Scientist: The target is Cys-tRNA(Pro)/Cys-tRNA(Cys) deacylase YbaK.

Target sequence: MHPMFDRLVALLDARSASYRVLMHDAEGQSARVAEIRGTEPGQGAKAMLCSLKGQAEPYALVILPGDQKLDMKKVGAALGGKKAELVKAETAMELTGCRIGAIPPFVFDERIQLIVDPALTTRYAEIAFNAGRLDASMVLDTKDYLAIAMPRLLDISQA

Starting minibinder: MNAYELQKAIEKFLSGLSPEEQLKVLRLLLDFIDKNFDKMSEEDKLVAIAIFSIIFNFQMFEARKRPGSGELIKQLLEVRKKFIKKVVPN

Predicted starting complex, target first:
Amino acid sequence: MHPMFDRLVALLDARSASYRVLMHDAEGQSARVAEIRGTEPGQGAKAMLCSLKGQAEPYALVILPGDQKLDMKKVGAALGGKKAELVKAETAMELTGCRIGAIPPFVFDERIQLIVDPALTTRYAEIAFNAGRLDASMVLDTKDYLAIAMPRLLDISQA
Amino acid sequence: MNAYELQKAIEKFLSGLSPEEQLKVLRLLLDFIDKNFDKMSEEDKLVAIAIFSIIFNFQMFEARKRPGSGELIKQLLEVRKKFIKKVVPN
Repeated sequence: MHPMFDRLVALLDARSASYRVLMHDAEGQSARVAEIRGTEPGQGAKAMLCSLKGQAEPYALVILPGDQKLDMKKVGAALGGKKAELVKAETAMELTGCRIGAIPPFVFDERIQLIVDPALTTRYAEIAFNAGRLDASMVLDTKDYLAIAMPRLLDISQA
Repeated sequence: MNAYELQKAIEKFLSGLSPEEQLKVLRLLLDFIDKNFDKMSEEDKLVAIAIFSIIFNFQMFEARKRPGSGELIKQLLEVRKKFIKKVVPN
């Protein structure tokens, strides 16, 4: 049983999104999974769940190209503080129902704000991500992703 | 104009308004969408969704930075819930 994967399929089908599912060996690392998928590393939508250092809410699920690194000061500023940090794996599981590396670039909890680096949206017509499972990915039309996920676009990657 | 450029333009407009005025804009947009969404072309539907999401996100991010914004956050979430119910088929 894979609740997040099933939820994503239902969501994307209900919205008539252009996507496909890729089944593969379990892999959570962006560069390795891009090789398995046969996609460009920058096409990968790397998902990192963050909060301000020393705080819980508000949470941010931050999405950036798989070939870029997150800037925790930029994320902190977006949340109204100085520096962000990754939430612990236990907290990520409680909030998303997903293991680290399997979190898709979608938010279903009101406590979590969705931030997407615009670099993800301008480089490729499709994005790729682990779909709530380490052994299943989706490749989704970027315009459909934006219409469904409704993120705020912020530059949160390192230079 | 790409999505990020559209977002920046709308956010500049919103930044000149009070939080109360921003929420009123969001509610007027919701009312318009509720009445007209099904009649829109597919392209216009995508634009309407983009504009709503930009206005909602700006207000939500700003509200979460300010202490004591619980009522505004509740109202924003109520408006978003109605929007989602309208634009998601079943």

All structures and binding effects here come from computer prediction, not from laboratory measurement.

One variant has lysine in place of Glu11 in the binder's helix 1 and alanine in place of Met60 in helix 3. Glu11 forms a salt bridge with the target's Arg152, while Met60 grazes its Gln113. Is predicted affinity enhanced?

Colleague: No, greatly diminished. The binder sits differently, and neither new residue keeps a steady contact. Lysine may be repelled by Arg152, though the alanine could also contribute.

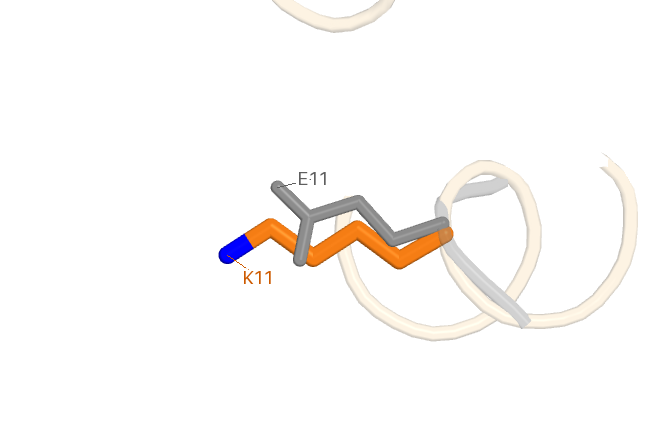
Lysine in place of Glu11, with the old binder overlaid on the new pose; close-ups show old side chains gray, new ones orange and target residues blue, though none is near enough here. Here and below, any dashes link polar atoms that lie close in one sampled model; the text counts only contacts that most of the models share.

Scientist: Consider glutamate in place of Ala3 in helix 1 and methionine in place of Phe61 in helix 3. Ala3 brushes the target's Leu153, and Phe61 lies against its Gln113, Ile115 and Arg152. Does binding rise, fall or hold?

Colleague: It is predicted to fall sharply. Glu3 meets the target's Leu146 and Leu153, while Met61 gains its Ala78 but loses Ile115. A flexible chain may fill that site less well than a ring.

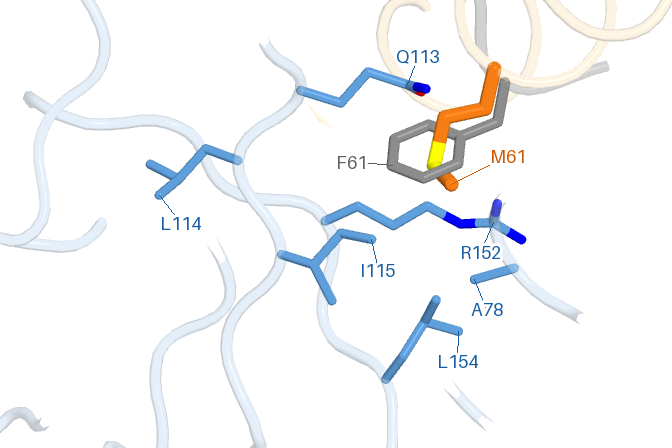
Methionine in place of Phe61, near the target's Ala78, Gln113, Ile115 and Arg152.

Scientist: Within helix 3, take valine in place of Leu46, methionine in place of Asn57 and threonine in place of Lys65. On the target, Leu46 skims Ala147, Lys65 rests on Leu79 and Gly80, and Asn57 touches Arg152 and hydrogen-bonds to the backbone of Met150 and Pro151. Does this bind more tightly?

Colleague: No, far less tightly in the prediction, with no reliable placement. Methionine cannot replace the amide's hydrogen bonds, which is one plausible cause.

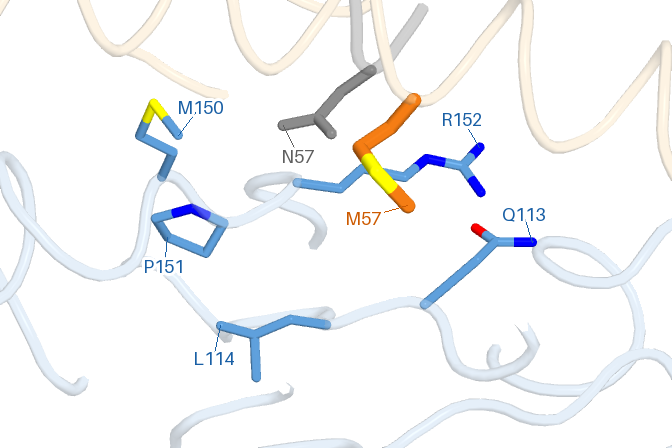
Methionine in place of Asn57, near the target's Met150, Pro151 and Arg152.

Scientist: Estimate the effect of glutamate in place of Phe61 and lysine in place of Leu77. The ring covers the target's Ile115, and Leu77, in helix 4, leans on its Glu110.

Colleague: Binding is likely much impaired. Neither new residue holds a contact, and the binder slides toward the target's Lys143 and Leu154, losing its helix 1 contacts with Pro118 and Leu153. A charge probably suits the Ile115 patch poorly.

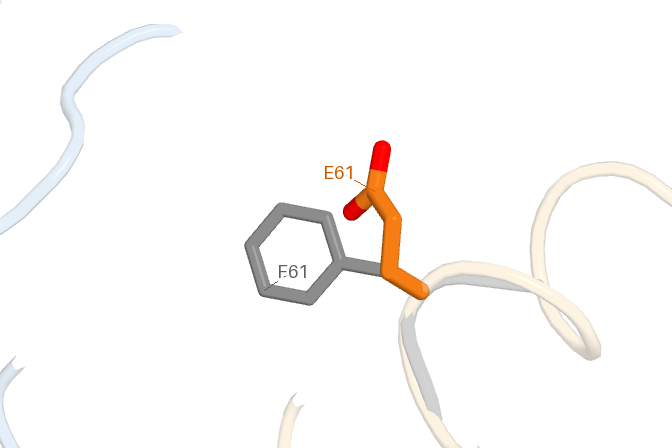
Glutamate in place of Phe61, with the old binder overlaid on the new pose and no target residue close enough to draw.

Scientist: Should I expect a boost from glutamine in place of Asn57 and methionine in place of Arg64? Asn57 holds the target's backbone, and Arg64, also in helix 3, touches the target's Gln113 and hydrogen-bonds to its Glu110 backbone.

Colleague: No, expect a steep decline. In an altered pose, Gln57 keeps the backbone bonds but leaves the target's Arg152, and Met64 has no lasting contact. Keeping an amide is apparently not enough here.

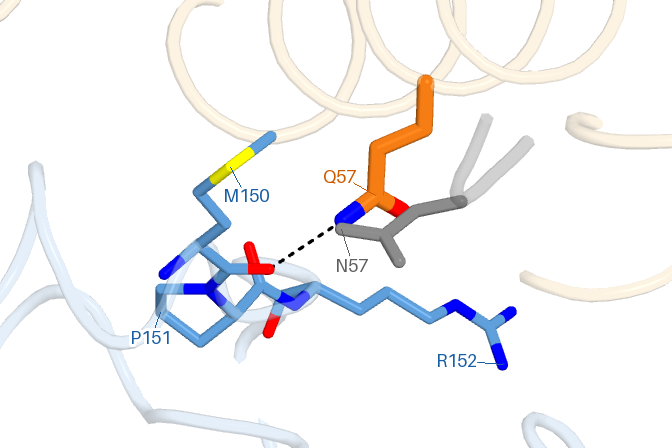
Glutamine in place of Asn57, beside the target's Met150, Pro151 and Arg152.

Scientist: Is affinity enhanced by glycine in place of Phe52, leucine in place of Arg64 and glutamine in place of Lys65, all in helix 3? Phe52 has no steady partner; the others reach the target's Glu110, Gln113, Leu79 and Gly80.

Colleague: No, predicted affinity is much diminished. Leu64 keeps only the target's Gln113, and Gln65 only its Gly80. The lost hydrogen bond may matter, and glycine could weaken the helix.

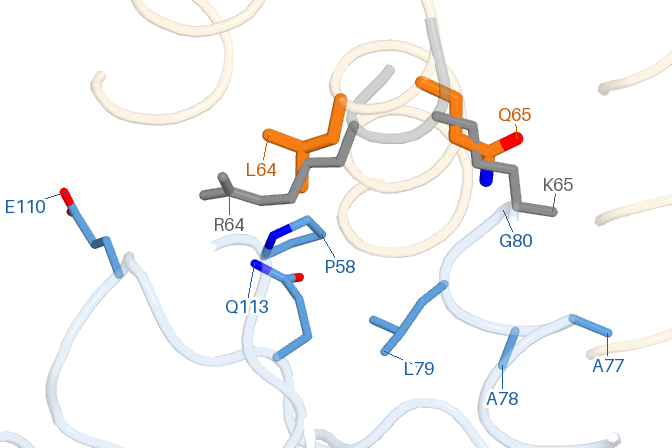
Glutamine in place of Lys65 and leucine in place of Arg64, near the target's Leu79, Gly80, Glu110 and Gln113.

Scientist: Consider methionine in place of Phe61, glutamine in place of Lys65 and lysine in place of Leu77. The originals meet the target around Ile115, Leu79 and Glu110, respectively. Which way does binding move?

Colleague: Far down, by prediction. Lys77 gains a salt bridge with the target's Glu110, but Met61 retains only Arg152, and Gln65 merely skims Ala78, Leu79 and Gly80. The thinner packing plausibly outweighs the new charge pair.

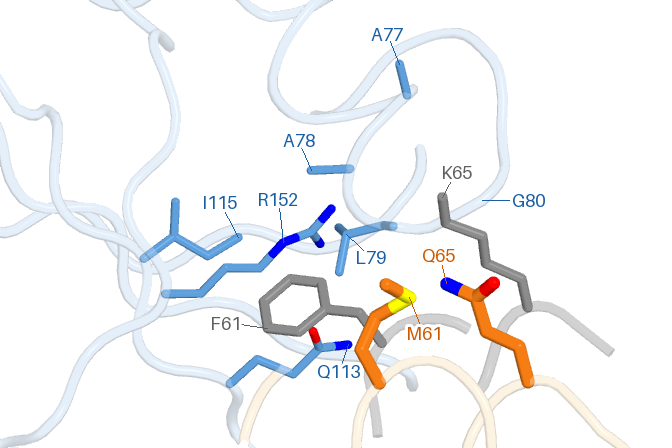
Methionine in place of Phe61 and glutamine in place of Lys65, near the target's Leu79, Gly80, Ile115 and Arg152.

Scientist: In helix 3, Ser53 sits against the target's Met150, and Lys65 against its Leu79 and Gly80. Does glutamine in place of Ser53, with asparagine in place of Lys65, tighten binding?

Colleague: No, predicted binding is far weaker, and the pose is uncertain. Glutamine may crowd Met150, and asparagine may be too short to reach Leu79.

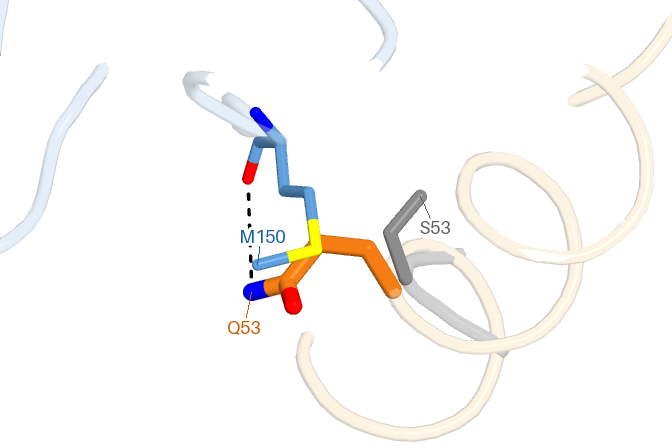
Glutamine in place of Ser53, beside the target's Met150.

Scientist: Estimate the effect of leucine in place of Ala3, leucine in place of Glu11 and tyrosine in place of Phe61. Ala3 grazes the target's Leu153, while the other two share its Arg152.

Colleague: Likely a severe impairment, with no trustworthy pose. Leu11 cannot form the salt bridge, and tyrosine's hydroxyl may fit poorly near the target's Ile115.

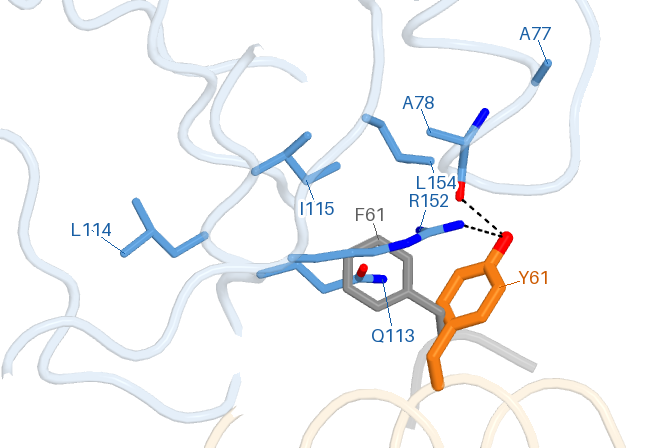
Tyrosine in place of Phe61, near the target's Gln113, Ile115 and Arg152.

Scientist: Should alanine in place of Glu11 and phenylalanine in place of Leu46 boost binding? Glu11 pairs with the target's Arg152, and Leu46 lightly meets its Ala147.

Colleague: No, expect a large decline, with the binder's position unresolved. Losing the salt bridge is again a suspect, although the ring might also be too bulky.

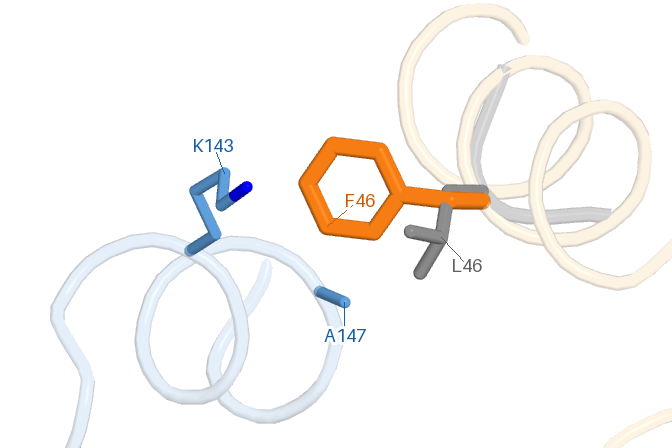
Phenylalanine in place of Leu46, overlaid on the earlier pose near the target's Lys143 and Ala147.

Scientist: What about phenylalanine in place of Tyr4, phenylalanine in place of Arg64 and alanine in place of Leu77? Tyr4, in helix 1, lies on the target's Pro118 and Leu153; the other two contact its Glu110. Is affinity enhanced?

Colleague: No, predicted affinity is diminished, though less drastically. Phe4 keeps both contacts, and the binder's Phe52 now meets the target's Met150. But Phe64 touches Gln113 without the Glu110 hydrogen bond, and Ala77 hardly reaches Glu110, so the cost may lie there.

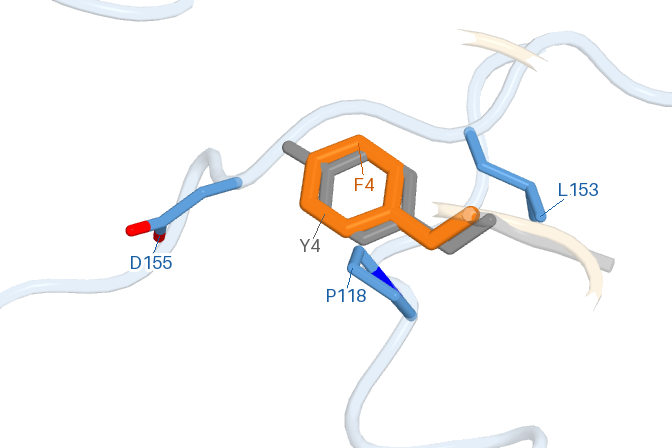
Phenylalanine in place of Tyr4, near the target's Pro118, Leu153 and Asp155.

Scientist: Consider alanine in place of Gln7, aspartate in place of Glu11 and tyrosine in place of Phe61. Gln7, in helix 1, touches the target's Leu153 and hydrogen-bonds to its backbone; the others flank its Arg152. Is binding raised, lowered or preserved?

Colleague: Greatly lowered in the model, which finds no dependable pose. Alanine cannot make that hydrogen bond, and aspartate keeps the charge with less reach, but the three effects cannot be separated.

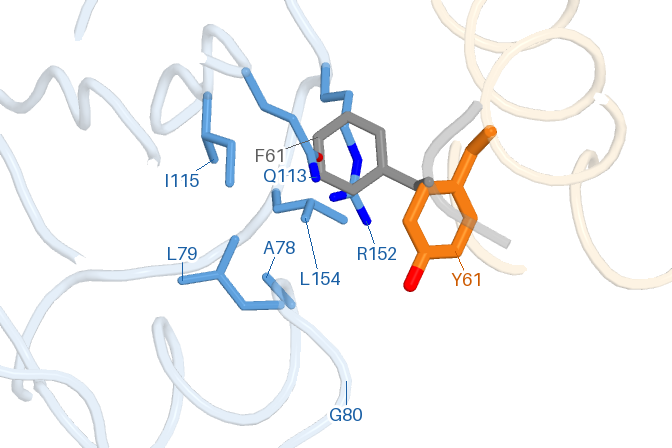
Tyrosine in place of Phe61, near the target's Ala78, Gln113, Ile115 and Arg152.

Scientist: Take tyrosine in place of Phe56 in helix 3 and arginine in place of Leu77. Phe56 has no steady target contact, and Leu77 leans on the target's Glu110. Does this bind more tightly?

Colleague: Yes, more tightly by prediction, and it becomes the current lead, with both substitutions carried forward. Arg77 forms salt bridges with the target's Glu57 and Glu110 and hydrogen-bonds to the Glu110 backbone. The binder's Arg64 also pairs with Glu57, and its Phe52 meets Met150. Arginine's broad charged group probably suits this acidic patch, though Tyr56, still out of contact, could help indirectly.

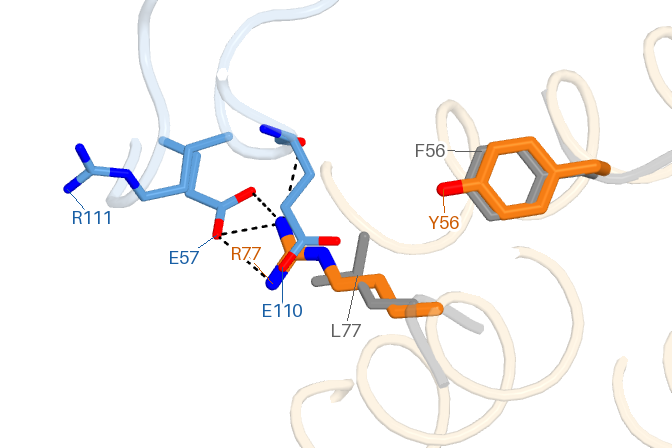
Arginine in place of Leu77 and tyrosine in place of Phe56, with the target's Glu57, Glu110 and Arg111.

Scientist: On that lead, estimate the effect of phenylalanine in place of Ile49, histidine in place of Phe52 and leucine in place of Arg80. In helix 3, Ile49 and Phe52 touch the target's Met150, and Ile49 also its Ala147. Arg80, in helix 4, has no steady partner.

Colleague: Binding is likely badly impaired, and no convincing pose emerges. Extra bulk and polarity may disturb the nonpolar packing around Met150.

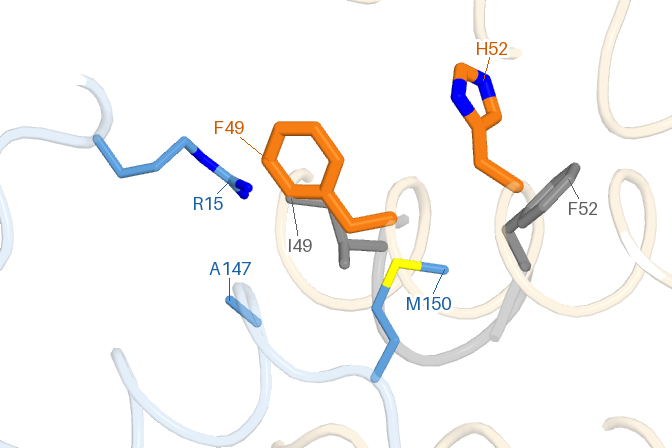
Phenylalanine in place of Ile49 and histidine in place of Phe52, overlaid on the earlier pose near the target's Arg15, Ala147 and Met150.

Scientist: Should I expect a boost from glutamine in place of Ala3, lysine in place of Glu20 and leucine in place of Phe83? Ala3 brushes the target's Leu146 and Leu153, Glu20 in helix 2 has no steady partner, and Phe83 in helix 4 touches the target's Met150.

Colleague: Yes, a boost is likely, and all three enter the current lead. Gln3 lies more fully against both leucines, Leu83 keeps Met150, and Lys20 stays out of contact. The binder's Arg80 now reaches Met150, and its Lys81 takes over the Glu110 salt bridge from Arg77. Arg64 trades hydrogen bonds to the target's Glu110 and Gln113 for one to the Glu57 backbone. Closer packing may help, but no single substitution can be credited.

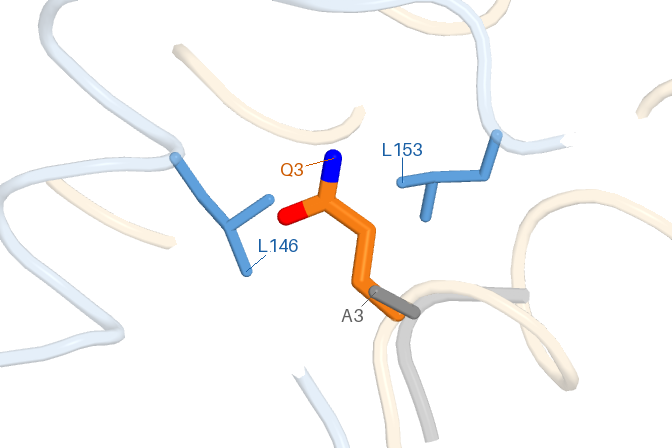
Glutamine in place of Ala3, beside the target's Leu146 and Leu153.

Scientist: Does serine in place of Asn57, with leucine in place of Arg64, enhance affinity over that lead? Asn57 bonds to the target's Met150 and Pro151 backbone, while Arg64 binds its Glu57 and touches Gln113.

Colleague: No, predicted affinity drops steeply. Ser57 touches only the target's Arg152, Leu64 only its Gln113, and the binder's Lys65 leaves Leu79. Two polar anchors disappear together, which probably explains it.

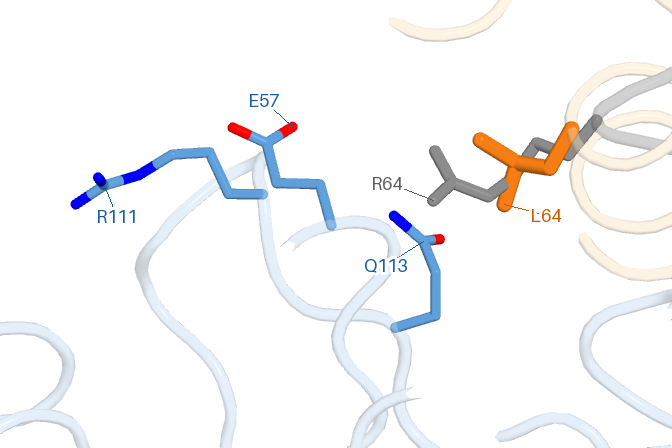
Leucine in place of Arg64, near the target's Glu57, Arg111 and Gln113.

Scientist: Consider tryptophan in place of Tyr4, aspartate in place of Arg64 and glutamine in place of Arg80. On the target, Tyr4 covers Pro118 and Leu153, Arg64 pairs with Glu57, and Arg80 touches Met150. What happens to binding?

Colleague: It is predicted to fall a long way. Trp4 adds the target's Leu154 and Asp64 hydrogen-bonds to Gln113, but Gln80 scarcely reaches Met150. Both salt bridges to Glu57 vanish, as do contacts with Thr122 and Leu79. An acid facing this acidic patch is a likely cause.

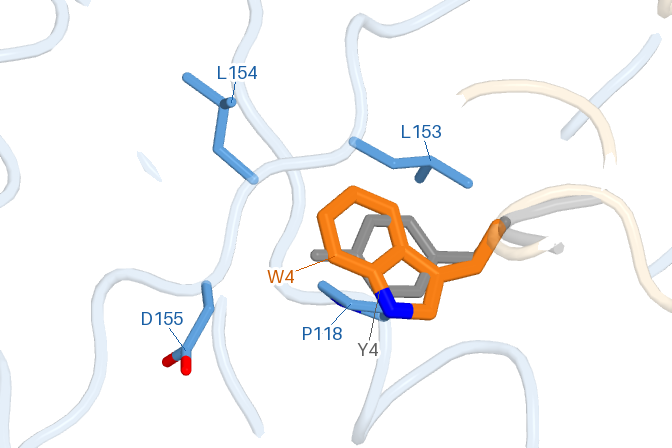
Tryptophan in place of Tyr4, near the target's Pro118, Leu153, Leu154 and Asp155.

Scientist: Which design is best overall?

Colleague: The one with Gln3, Lys20, Tyr56, Arg77 and Leu83. It is predicted to bind far better than the start, with a confidently modelled interface.

Its sequence: MNQYELQKAIEKFLSGLSPKEQLKVLRLLLDFIDKNFDKMSEEDKLVAIAIFSIIYNFQMFEARKRPGSGELIKQLREVRKKLIKKVVPN

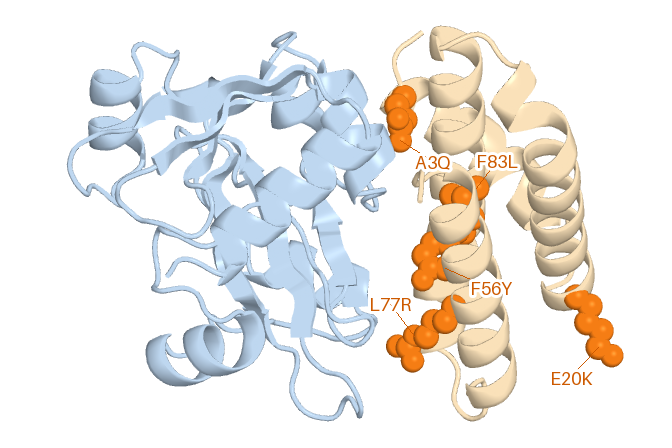
The final complex, with the target pale blue, the binder pale orange and side chains that differ from the start as orange spheres.

Scientist: So what does this target want from a binder?

Colleague: The predictions favor a close grip on the target's stretch from Met150 to Leu153. The binder's Asn57 and Gln7 offer amides to its backbone, Glu11 pairs with Arg152, and Gln3 and Tyr4 cover Leu153. Nonpolar Ile49 and Leu83 join small Ser53 around Met150. Phe61 supplies a plain aromatic ring for the target's Ile115, and long Lys65 reaches its Leu79. The target's acidic Glu57 and Glu110 favor positive partners, here Arg64, Arg77 and Lys81.

The predictions argue against replacing the binder's Glu11, Asn57, Phe61, Arg64 or Lys65, even with similar residues, and against crowding the target's Met150. Every variant combines substitutions, so these preferences remain inferences.